Minibinder variants against an Escherichia GGDEF domain-containing protein

The target is a GGDEF domain-containing protein from Escherichia.

Target sequence: MKLKYSDYLASHDFLTNTYNRGGFLNAFKTILKNNNNNSICVLMLDIDHFKKINDQHGHHTGDIVISTVTKIIAKTIRRRDLFGRLGGEEFAVVFNGLSLAQIPSISERIRRNIEIKTQNLTVKYGVKKVTISIGGFVANSNKFTPSEMLINADKALYEAKRTGRNKVVIYTSD

Starting binder sequence: GKEALKKEFKEAIEKFYNEWQKLLQDLIDGGMDEDDAQAETVGAFFNSVHEKKVELMEKGFTLKEAFEVIMKTLEELQQ

Backbone model:
């Protein structure tokens, strides 16, 4: 049987080995379709001031930052959680079945782990403090599409950035 | 230099590919459906390739160089 890496890259991001946007959306659709009354949360995550990192240190160092951030997120979330890079410095995570109390806790753990564990990049590459802003949306019903949930999470992310960055904002559907 | 990193990556991919093919064949010989066996194992192969890529990128290997080596090496391994 012939293995084509190009077919793999149709759904996966080459730099990070996570789902790309298309692969993420398809997997997210399946989660929502198979959901049996669990609360579903999507996070949108964005590396703060990433353009500045690239401008000051070059794109190779930027790729290292993205790879490092990816590894930290992956080690913080559960293996069963959905994880993808949607473009540039932007990531998404889907949690299925976490309680309303657990969602802010794991989201804050992601934020804190990024802030703390990327400090090694300062020593090795001279990259100043790397932080991440997180917006989340919790759906309590199956009426939302993946894109609609991402749009609402993006609104929360915008608020996190607008109010100072390096923070978590979570919105919940009624 | 860069040619040494490319050679190291190529050799790692060849090793991972051969190990994957052996695992795949062992599962098929054990009665697993070929498509199921590939679906269950191919992710581990790509993850091994990815981990080596990241290791070499910390030594200066670029994403473009990694892509070129992967595509050429897989083409050669599969004809």
């Amino acid at each position: 049987m012939k293995l084509k890496y190009s077919d793999y890259l149709a759904s996966h991001d080459f730099l990070t080995n996570t789902y790309n946007r298309g692969g993420f959306l398809n997997a997210f659709k399946t989660i929502l379709k198979n959901n049996n009354n669990n609360s579903i949360c999507v996070l949108m995550l964005d590396i703060d001031h990433f353009k500045k990192i690239n401008d000051q240190h070059g794109h190779h160092t930027g790729d290292i930052v993205i790879s490092t951030v990816t590894k930290i997120i992956a080690k913080t979330i559960r293996r069963r959680d959905l994880f993808g890079r949607l473009g540039g410095e932007e990531f998404a995570v889907v949690f299925n079945g976490l309680s309303l109390a657990q969602i802010p806790s794991i989201s804050e753990r992601i934020r804190r782990n990024i802030e703390i564990k990327t400090q090694n990049l300062t020593v090795k590459y001279g990259v100043k403090k790397v932080t991440i802003s997180i917006g989340g949306f919790v759906a309590n019903s199956n009426k939302f599409t993946p894109s609609e949930m991402l749009i609402n999470a993006d609104k929360a992310l915008y608020e996190a950035k607008r109010t100072g960055r390096n923070k978590v904002v979570i919105y919940t559907s009624d | 230099g860069k040619e040494a990193l490319k050679k190291e990556f190529k050799e790692a991919i060849e090793k991972f590919y051969n190990e994957w093919q052996k695992l795949l064949q062992d599962l098929i010989d054990g009665g697993m459906d070929e498509d199921d066996a590939q679906a269950e194992t191919v992710g581990a192969f790509f993850n091994s390739v990815h981990e080596k890529k990241v290791e070499l990128m910390e030594k200066g290997f670029t994403l473009k160089e990694a892509f070129e080596v992967i595509m050429k090496t897989l083409e050669e391994l599969q004809q």

All structures and binding outcomes here are computed predictions that have not been tested by experiment.

1. The candidate carries L63R, in binder helix 3. If this mutation goes ahead, the reference, here the starting design, is predicted to be by far the better binder. Binder L63 rests against target F14 and L15, whereas the arginine variant cannot be placed reliably on the target. A long, charged side chain probably suits this nonpolar patch poorly. L63 stays.

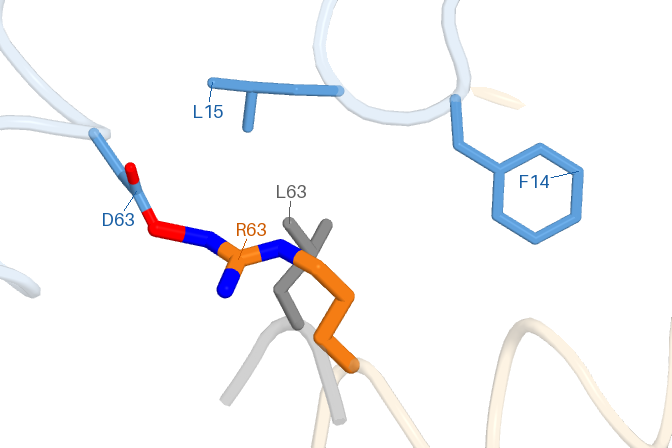
Binder L63R near target F14, L15 and D63, with the old side chain in gray, the new one in orange and target residues in blue. Here and below, any dashes link polar atoms that lie close in one sampled model; the text follows the consensus of the predictions, so the two can differ.

2. In the L74M variant, the binder's predicted hold on the target is stronger. In helix 3, the leucine contacts target Y5, while the methionine lies against target L3 instead. Binder V42 also picks up target L3, and binder Q38 loses target M1. The flexible, unbranched methionine may fit more easily around the target's N-terminal segment. This candidate becomes the reference.

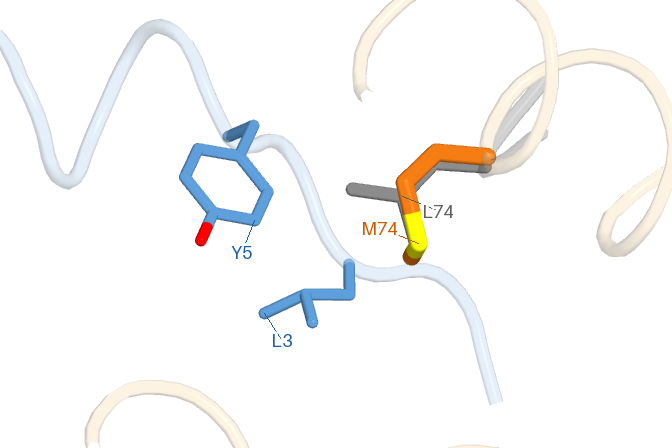
Binder L74M beside target L3 and Y5.

3. If F46Y is made, the binder is expected to bind the target about equally well. Either ring at this helix 2 position sits against target L3, Y5 and Y8. The aromatic surface seems to do the work, with the added hydroxyl tolerated but bringing no evident benefit. The reference keeps F46.

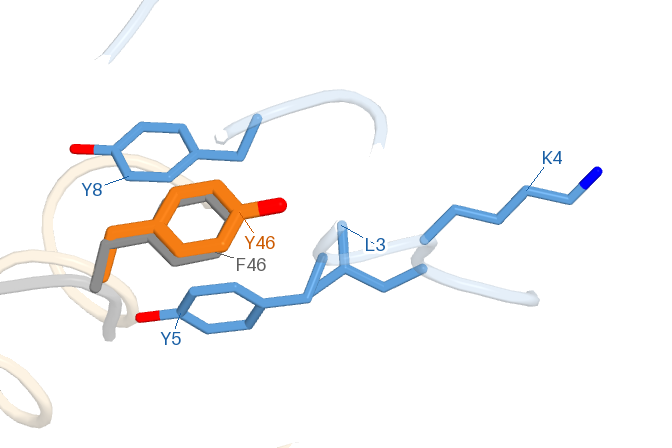
Binder F46Y with target L3, K4, Y5 and Y8.

4. After Y17N, in helix 1, predicted binding deteriorates sharply. The tyrosine hydrogen-bonds to the backbone of target M1, while the shorter asparagine only grazes target L3. Contact with target M1 also passes from binder L24 and E34 to binder W20 and Q38. The reach and bulk of tyrosine may help position the target's N-terminus. Y17 is retained.

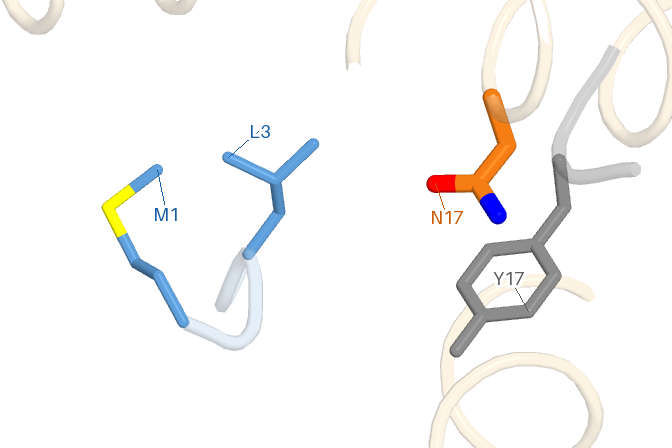
Binder Y17N near target M1 and L3.

5. Compared with the reference, the binder carrying H50N shows a large loss of predicted affinity. From helix 2, the histidine covers target loop residues T16 and N17, but asparagine keeps only N17. A new hydrogen bond from binder K53 to the target L15 backbone and a contact between binder V54 and target S67 do not compensate. Asparagine is probably too small to replace the ring against this loop. H50 stays.

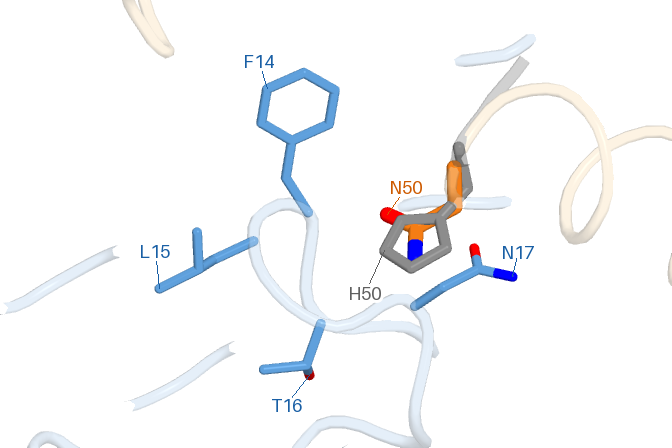
Binder H50N alongside target F14, L15, T16 and N17.

6. If F46D goes ahead, the reference is expected to remain much the better binder. Aspartate forms hydrogen bonds to target Y5 and N17 and still touches Y5 and Y8, but it loses target L3, as do binder V42 and F45. Since tyrosine is tolerated here, the likely need is for a broad aromatic surface. A small carboxylate is costly to remove from water, even when it finds polar partners. The mutation is dropped.

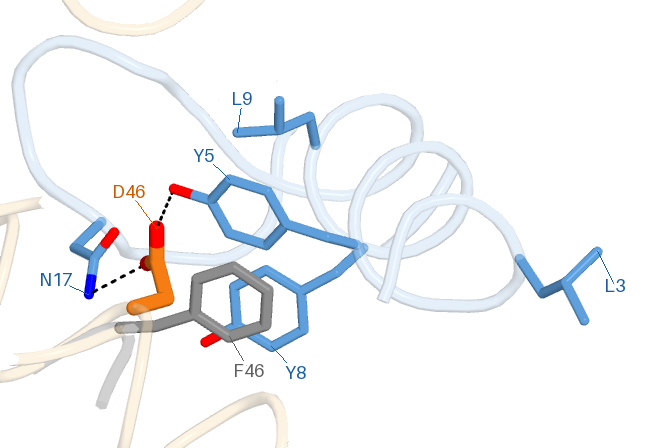
Binder F46D among target L3, Y5, Y8, L9 and N17.

7. In the E34D variant, the modelled hold on the target is essentially unchanged. This helix 2 residue touches target M1 with either side chain, so shortening it while keeping the charge appears to matter little. The hydrogen bond between binder N47 and target N17 disappears without a clear penalty. The reference retains E34.

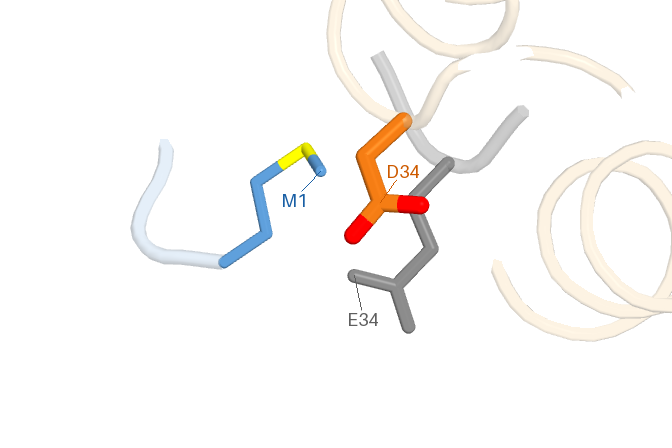
Binder E34D next to target M1.

8. If F67S is made, in helix 3, the binder is predicted to bind far worse. Phenylalanine spans target L9 and F14, while serine reaches only F14. Other contacts shift too: binder F46 gains target L9, but binder W20 and V42 lose target L3. A small polar residue probably leaves this hydrophobic surface poorly covered and changes how the binder is seated. F67 is kept.

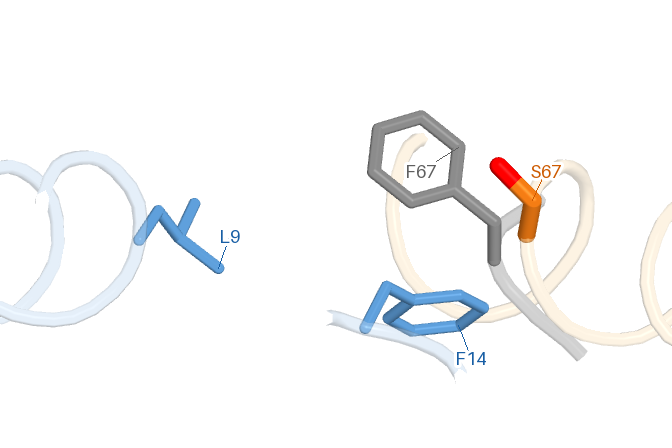
Binder F67S with target L9 and F14.

9. After E58R, computed binding remains comparable. This helix 2 position hydrogen-bonds to target K124 through its own backbone both before and after, which may explain why reversing the side-chain charge has so little effect. A salt bridge appears between binder E51 and target K71 but brings no clear advantage. The mutation is not carried forward.

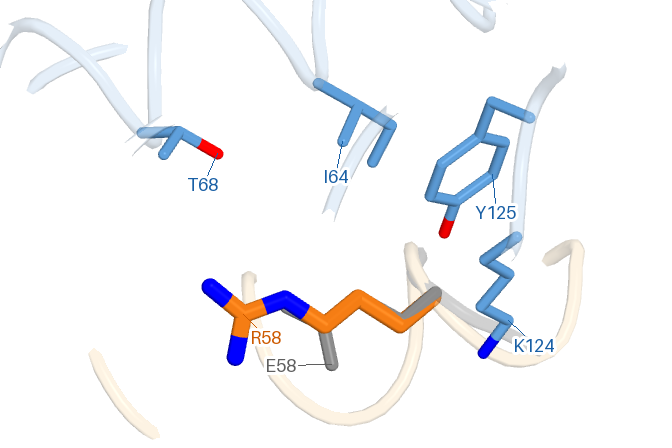
Binder E58R near target I64, T68, K124 and Y125.

10. Relative to the reference, the candidate with L63Y shows a steep drop in predicted affinity. Leucine fits against target F14 and L15, but with tyrosine no dependable bound arrangement emerges, so its contacts cannot be read. Arginine and tyrosine are both larger and more polar than leucine, suggesting that the site prefers a compact hydrophobic side chain. L63 stays.

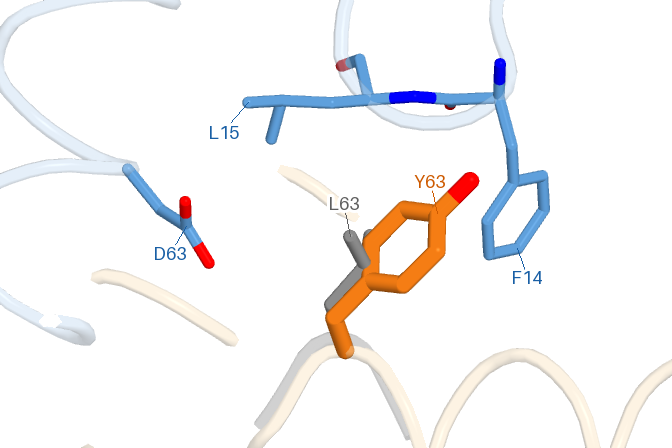
Binder L63Y, superimposed on the reference's bound position, with target F14, L15 and D63.

11. If W20A goes ahead, the candidate is predicted to outperform the reference as a binder. Despite its size, alanine keeps the contact that tryptophan makes from helix 1 to target L3. Binder Y17 now meets target L3, binder Q21 hydrogen-bonds to the target M1 backbone, and binder I28 reaches M1 as well. Binder F46, F67 and I70 give up target L3, L9 and Y5, respectively. Removing the bulky indole may let the target's N-terminus settle closer to helix 1. The new reference carries W20A and L74M.

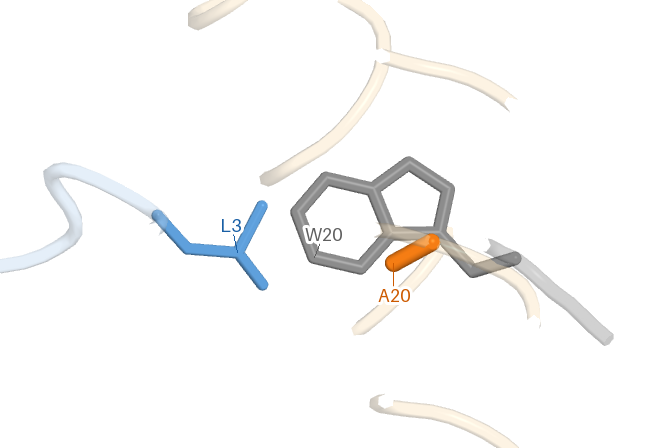
Binder W20A beside target L3.

12. In the H50F variant, the predicted hold on the target is weaker. Histidine contacts target T16 and N17, whereas phenylalanine keeps N17 and trades T16 for target F14 and L15. Binder K53 and A66 no longer pack against target F14. Both replacements tried at position 50 lose target T16, so histidine's combination of a flat ring and polar atoms may be what suits this partly polar loop. H50 is retained.

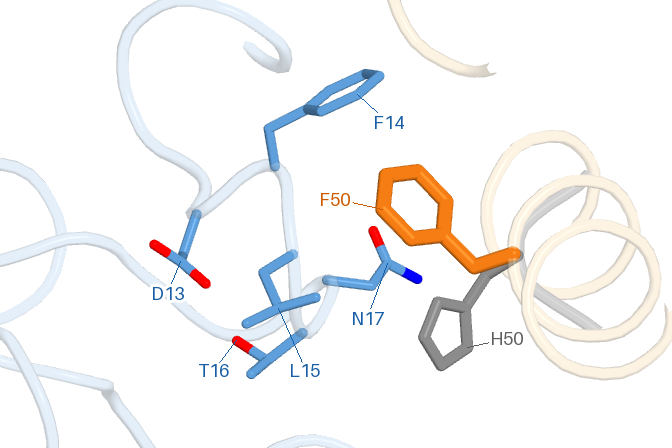
Binder H50F alongside target D13, F14, L15, T16 and N17.

13. If F61L is made, the binder is expected to bind about as well as the reference. The residue lies in the loop between helices 2 and 3 and only brushes target H60 in either form, which fits a peripheral role. Binder M57 loses target I64 and binder A66 loses target F14, at no evident cost. F61 stays.

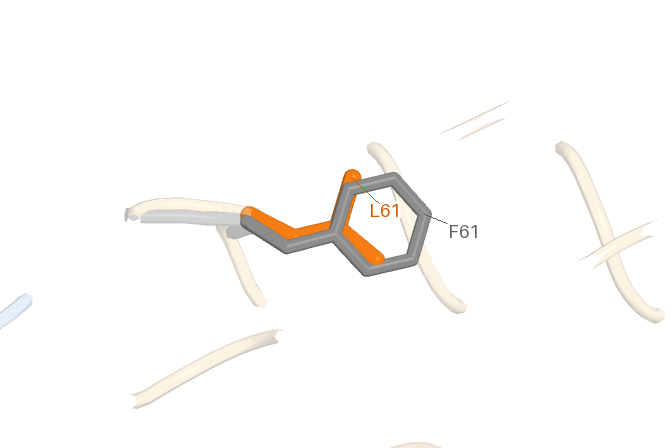
Binder F61L, with no target residue near enough to be drawn.

14. After N47Q, in helix 2, modelled binding stays at much the same level. Both amides hydrogen-bond to target N17, so the extra methylene seems easy to accommodate. Binder K53 adds a hydrogen bond to the target L15 backbone without a discernible benefit. The reference keeps N47.

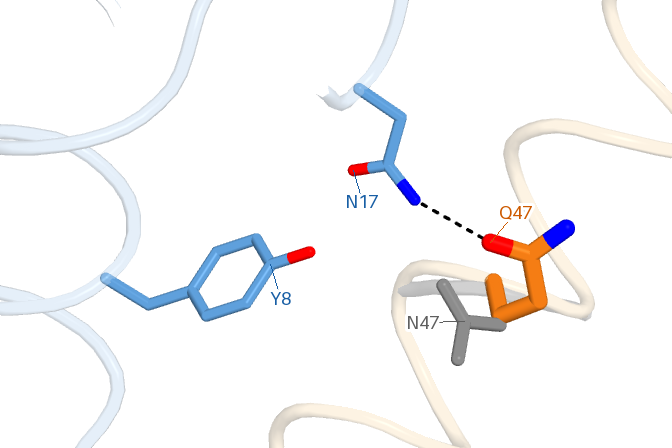
Binder N47Q with target Y8 and N17.

15. Compared with the reference, the binder carrying K53I shows no appreciable change in predicted affinity. This helix 2 lysine lies against target F14 and hydrogen-bonds to its backbone, while isoleucine preserves only the packing. Binder H50 gains a hydrogen bond to the target L15 backbone, and the salt bridge from binder E34 to target K4 is lost. Nonpolar contact may be the main contribution of position 53, or these changes may cancel. K53 is kept.

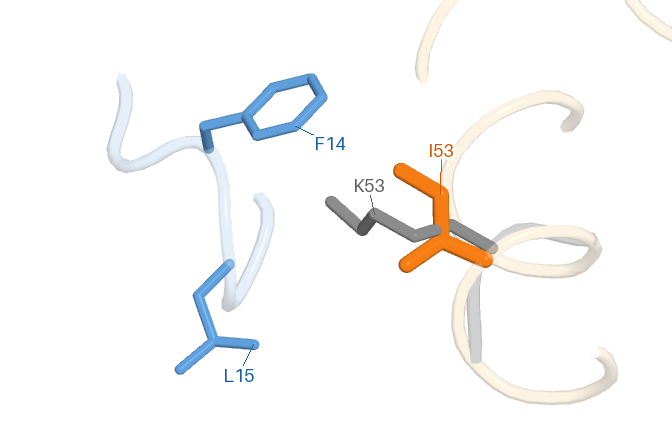
Binder K53I next to target F14 and L15.

16. If F45R goes ahead, the reference is predicted to be the better binder by a wide margin. The helix 2 phenylalanine presses against target L3, whereas arginine finds no consistent partner on the target. Binder F46 also loses target L9, and binder Q78 loses target K2. A charged group likely disrupts the hydrophobic surroundings of target L3. The mutation is dropped.

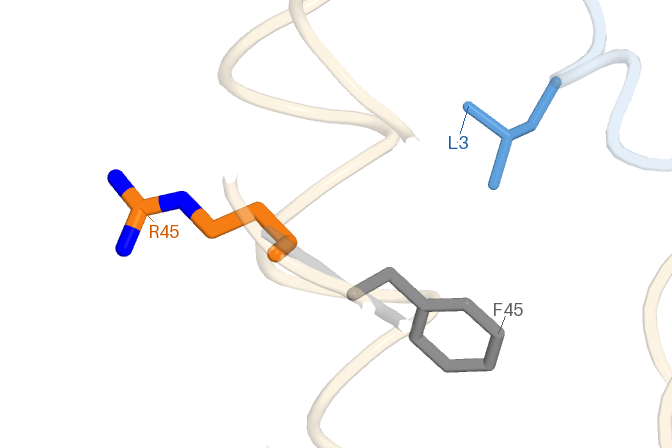
Binder F45R beside target L3.

17. In the I70F variant, the computed hold on the target is stronger. From helix 3, isoleucine touches only target F14, while phenylalanine extends to target L9 too. Binder Q21 gains contact with target K2 and a hydrogen bond to the target L3 backbone, and binder K53 meets target L15. Losses include the salt bridge between binder E34 and target K4. The larger ring plausibly fills nonpolar space between target L9 and F14. I70F joins W20A and L74M in the reference.

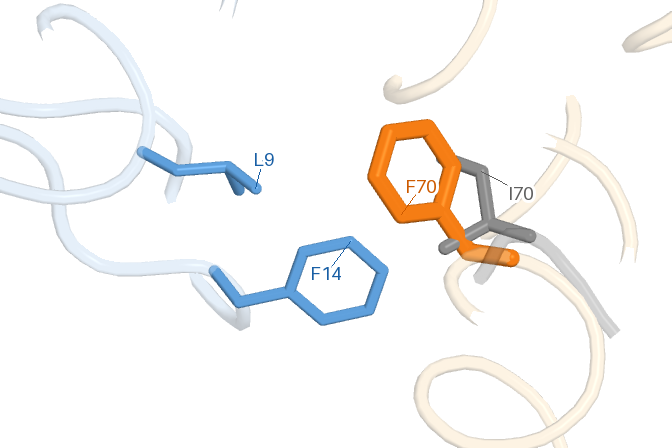
Binder I70F with target L9 and F14.

18. If Q21F is made, the binder is predicted to bind about equally well. The helix 1 glutamine hydrogen-bonds to the backbone of target M1 and L3 and touches target K2 and L3. Phenylalanine simply rests against target M1. Elsewhere, binder F45 loses target L3, while the backbone of binder E58 gains a hydrogen bond to target K124. The contacts do not clearly explain why so different a side chain is tolerated. Q21 stays.

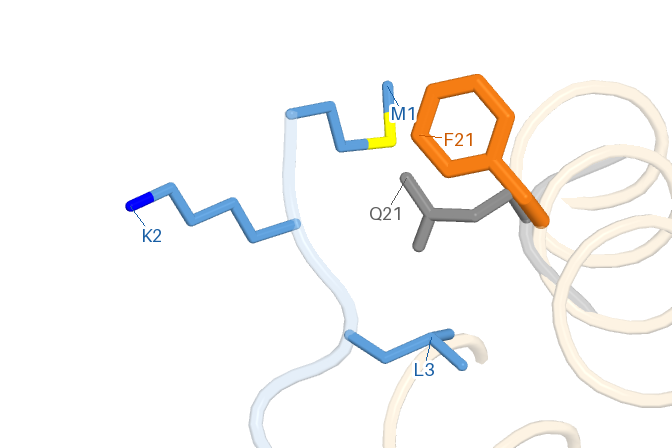
Binder Q21F near target M1, K2 and L3.

The best design overall is candidate 17, which combines W20A, I70F and L74M. It is predicted to bind far better than the starting design, and its interface is modelled with confidence.

Final binder sequence: GKEALKKEFKEAIEKFYNEAQKLLQDLIDGGMDEDDAQAETVGAFFNSVHEKKVELMEKGFTLKEAFEVFMKTMEELQQ

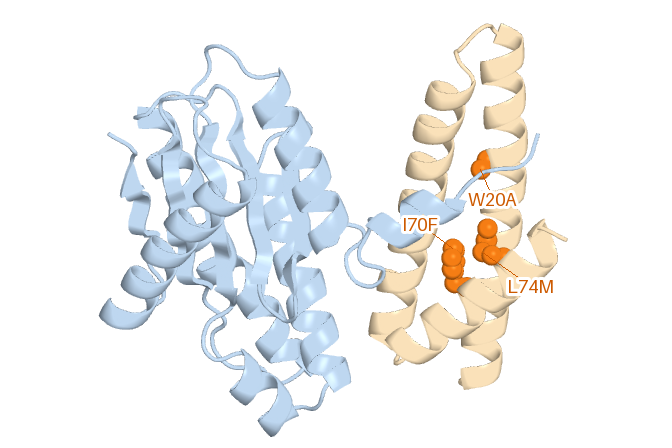
The whole final complex, with the target in pale blue, the binder in pale orange and the side chains that differ from the start as orange spheres.

The predictions favor a binder that covers two largely hydrophobic regions of this target. The first runs from target M1 and L3 into the helix bearing Y5 and Y8. Here the binder does best with aromatic residues at 17, 45 and 46, and either phenylalanine or tyrosine serves at 46. Size has to suit the position: small alanine is preferred to tryptophan at 20, and flexible methionine to leucine at 74.

The second region comprises target L9, F14 and L15. It favors phenylalanine at binder positions 67 and 70 and a compact leucine at 63. At its polar edge, target T16 and N17 are better served by binder H50 than by asparagine or phenylalanine.

The predictions argue against the charged replacements tried at binder positions 45, 46 and 63, against tyrosine at 63, and against small polar residues in place of the rings at 17, 50 and 67. Binder positions 21, 34, 47, 53, 58 and 61 each tolerate the one mutation tried, without a clear gain. An added hydrogen bond or salt bridge is not enough to ensure better predicted binding, which appears to depend more on well-fitted nonpolar packing.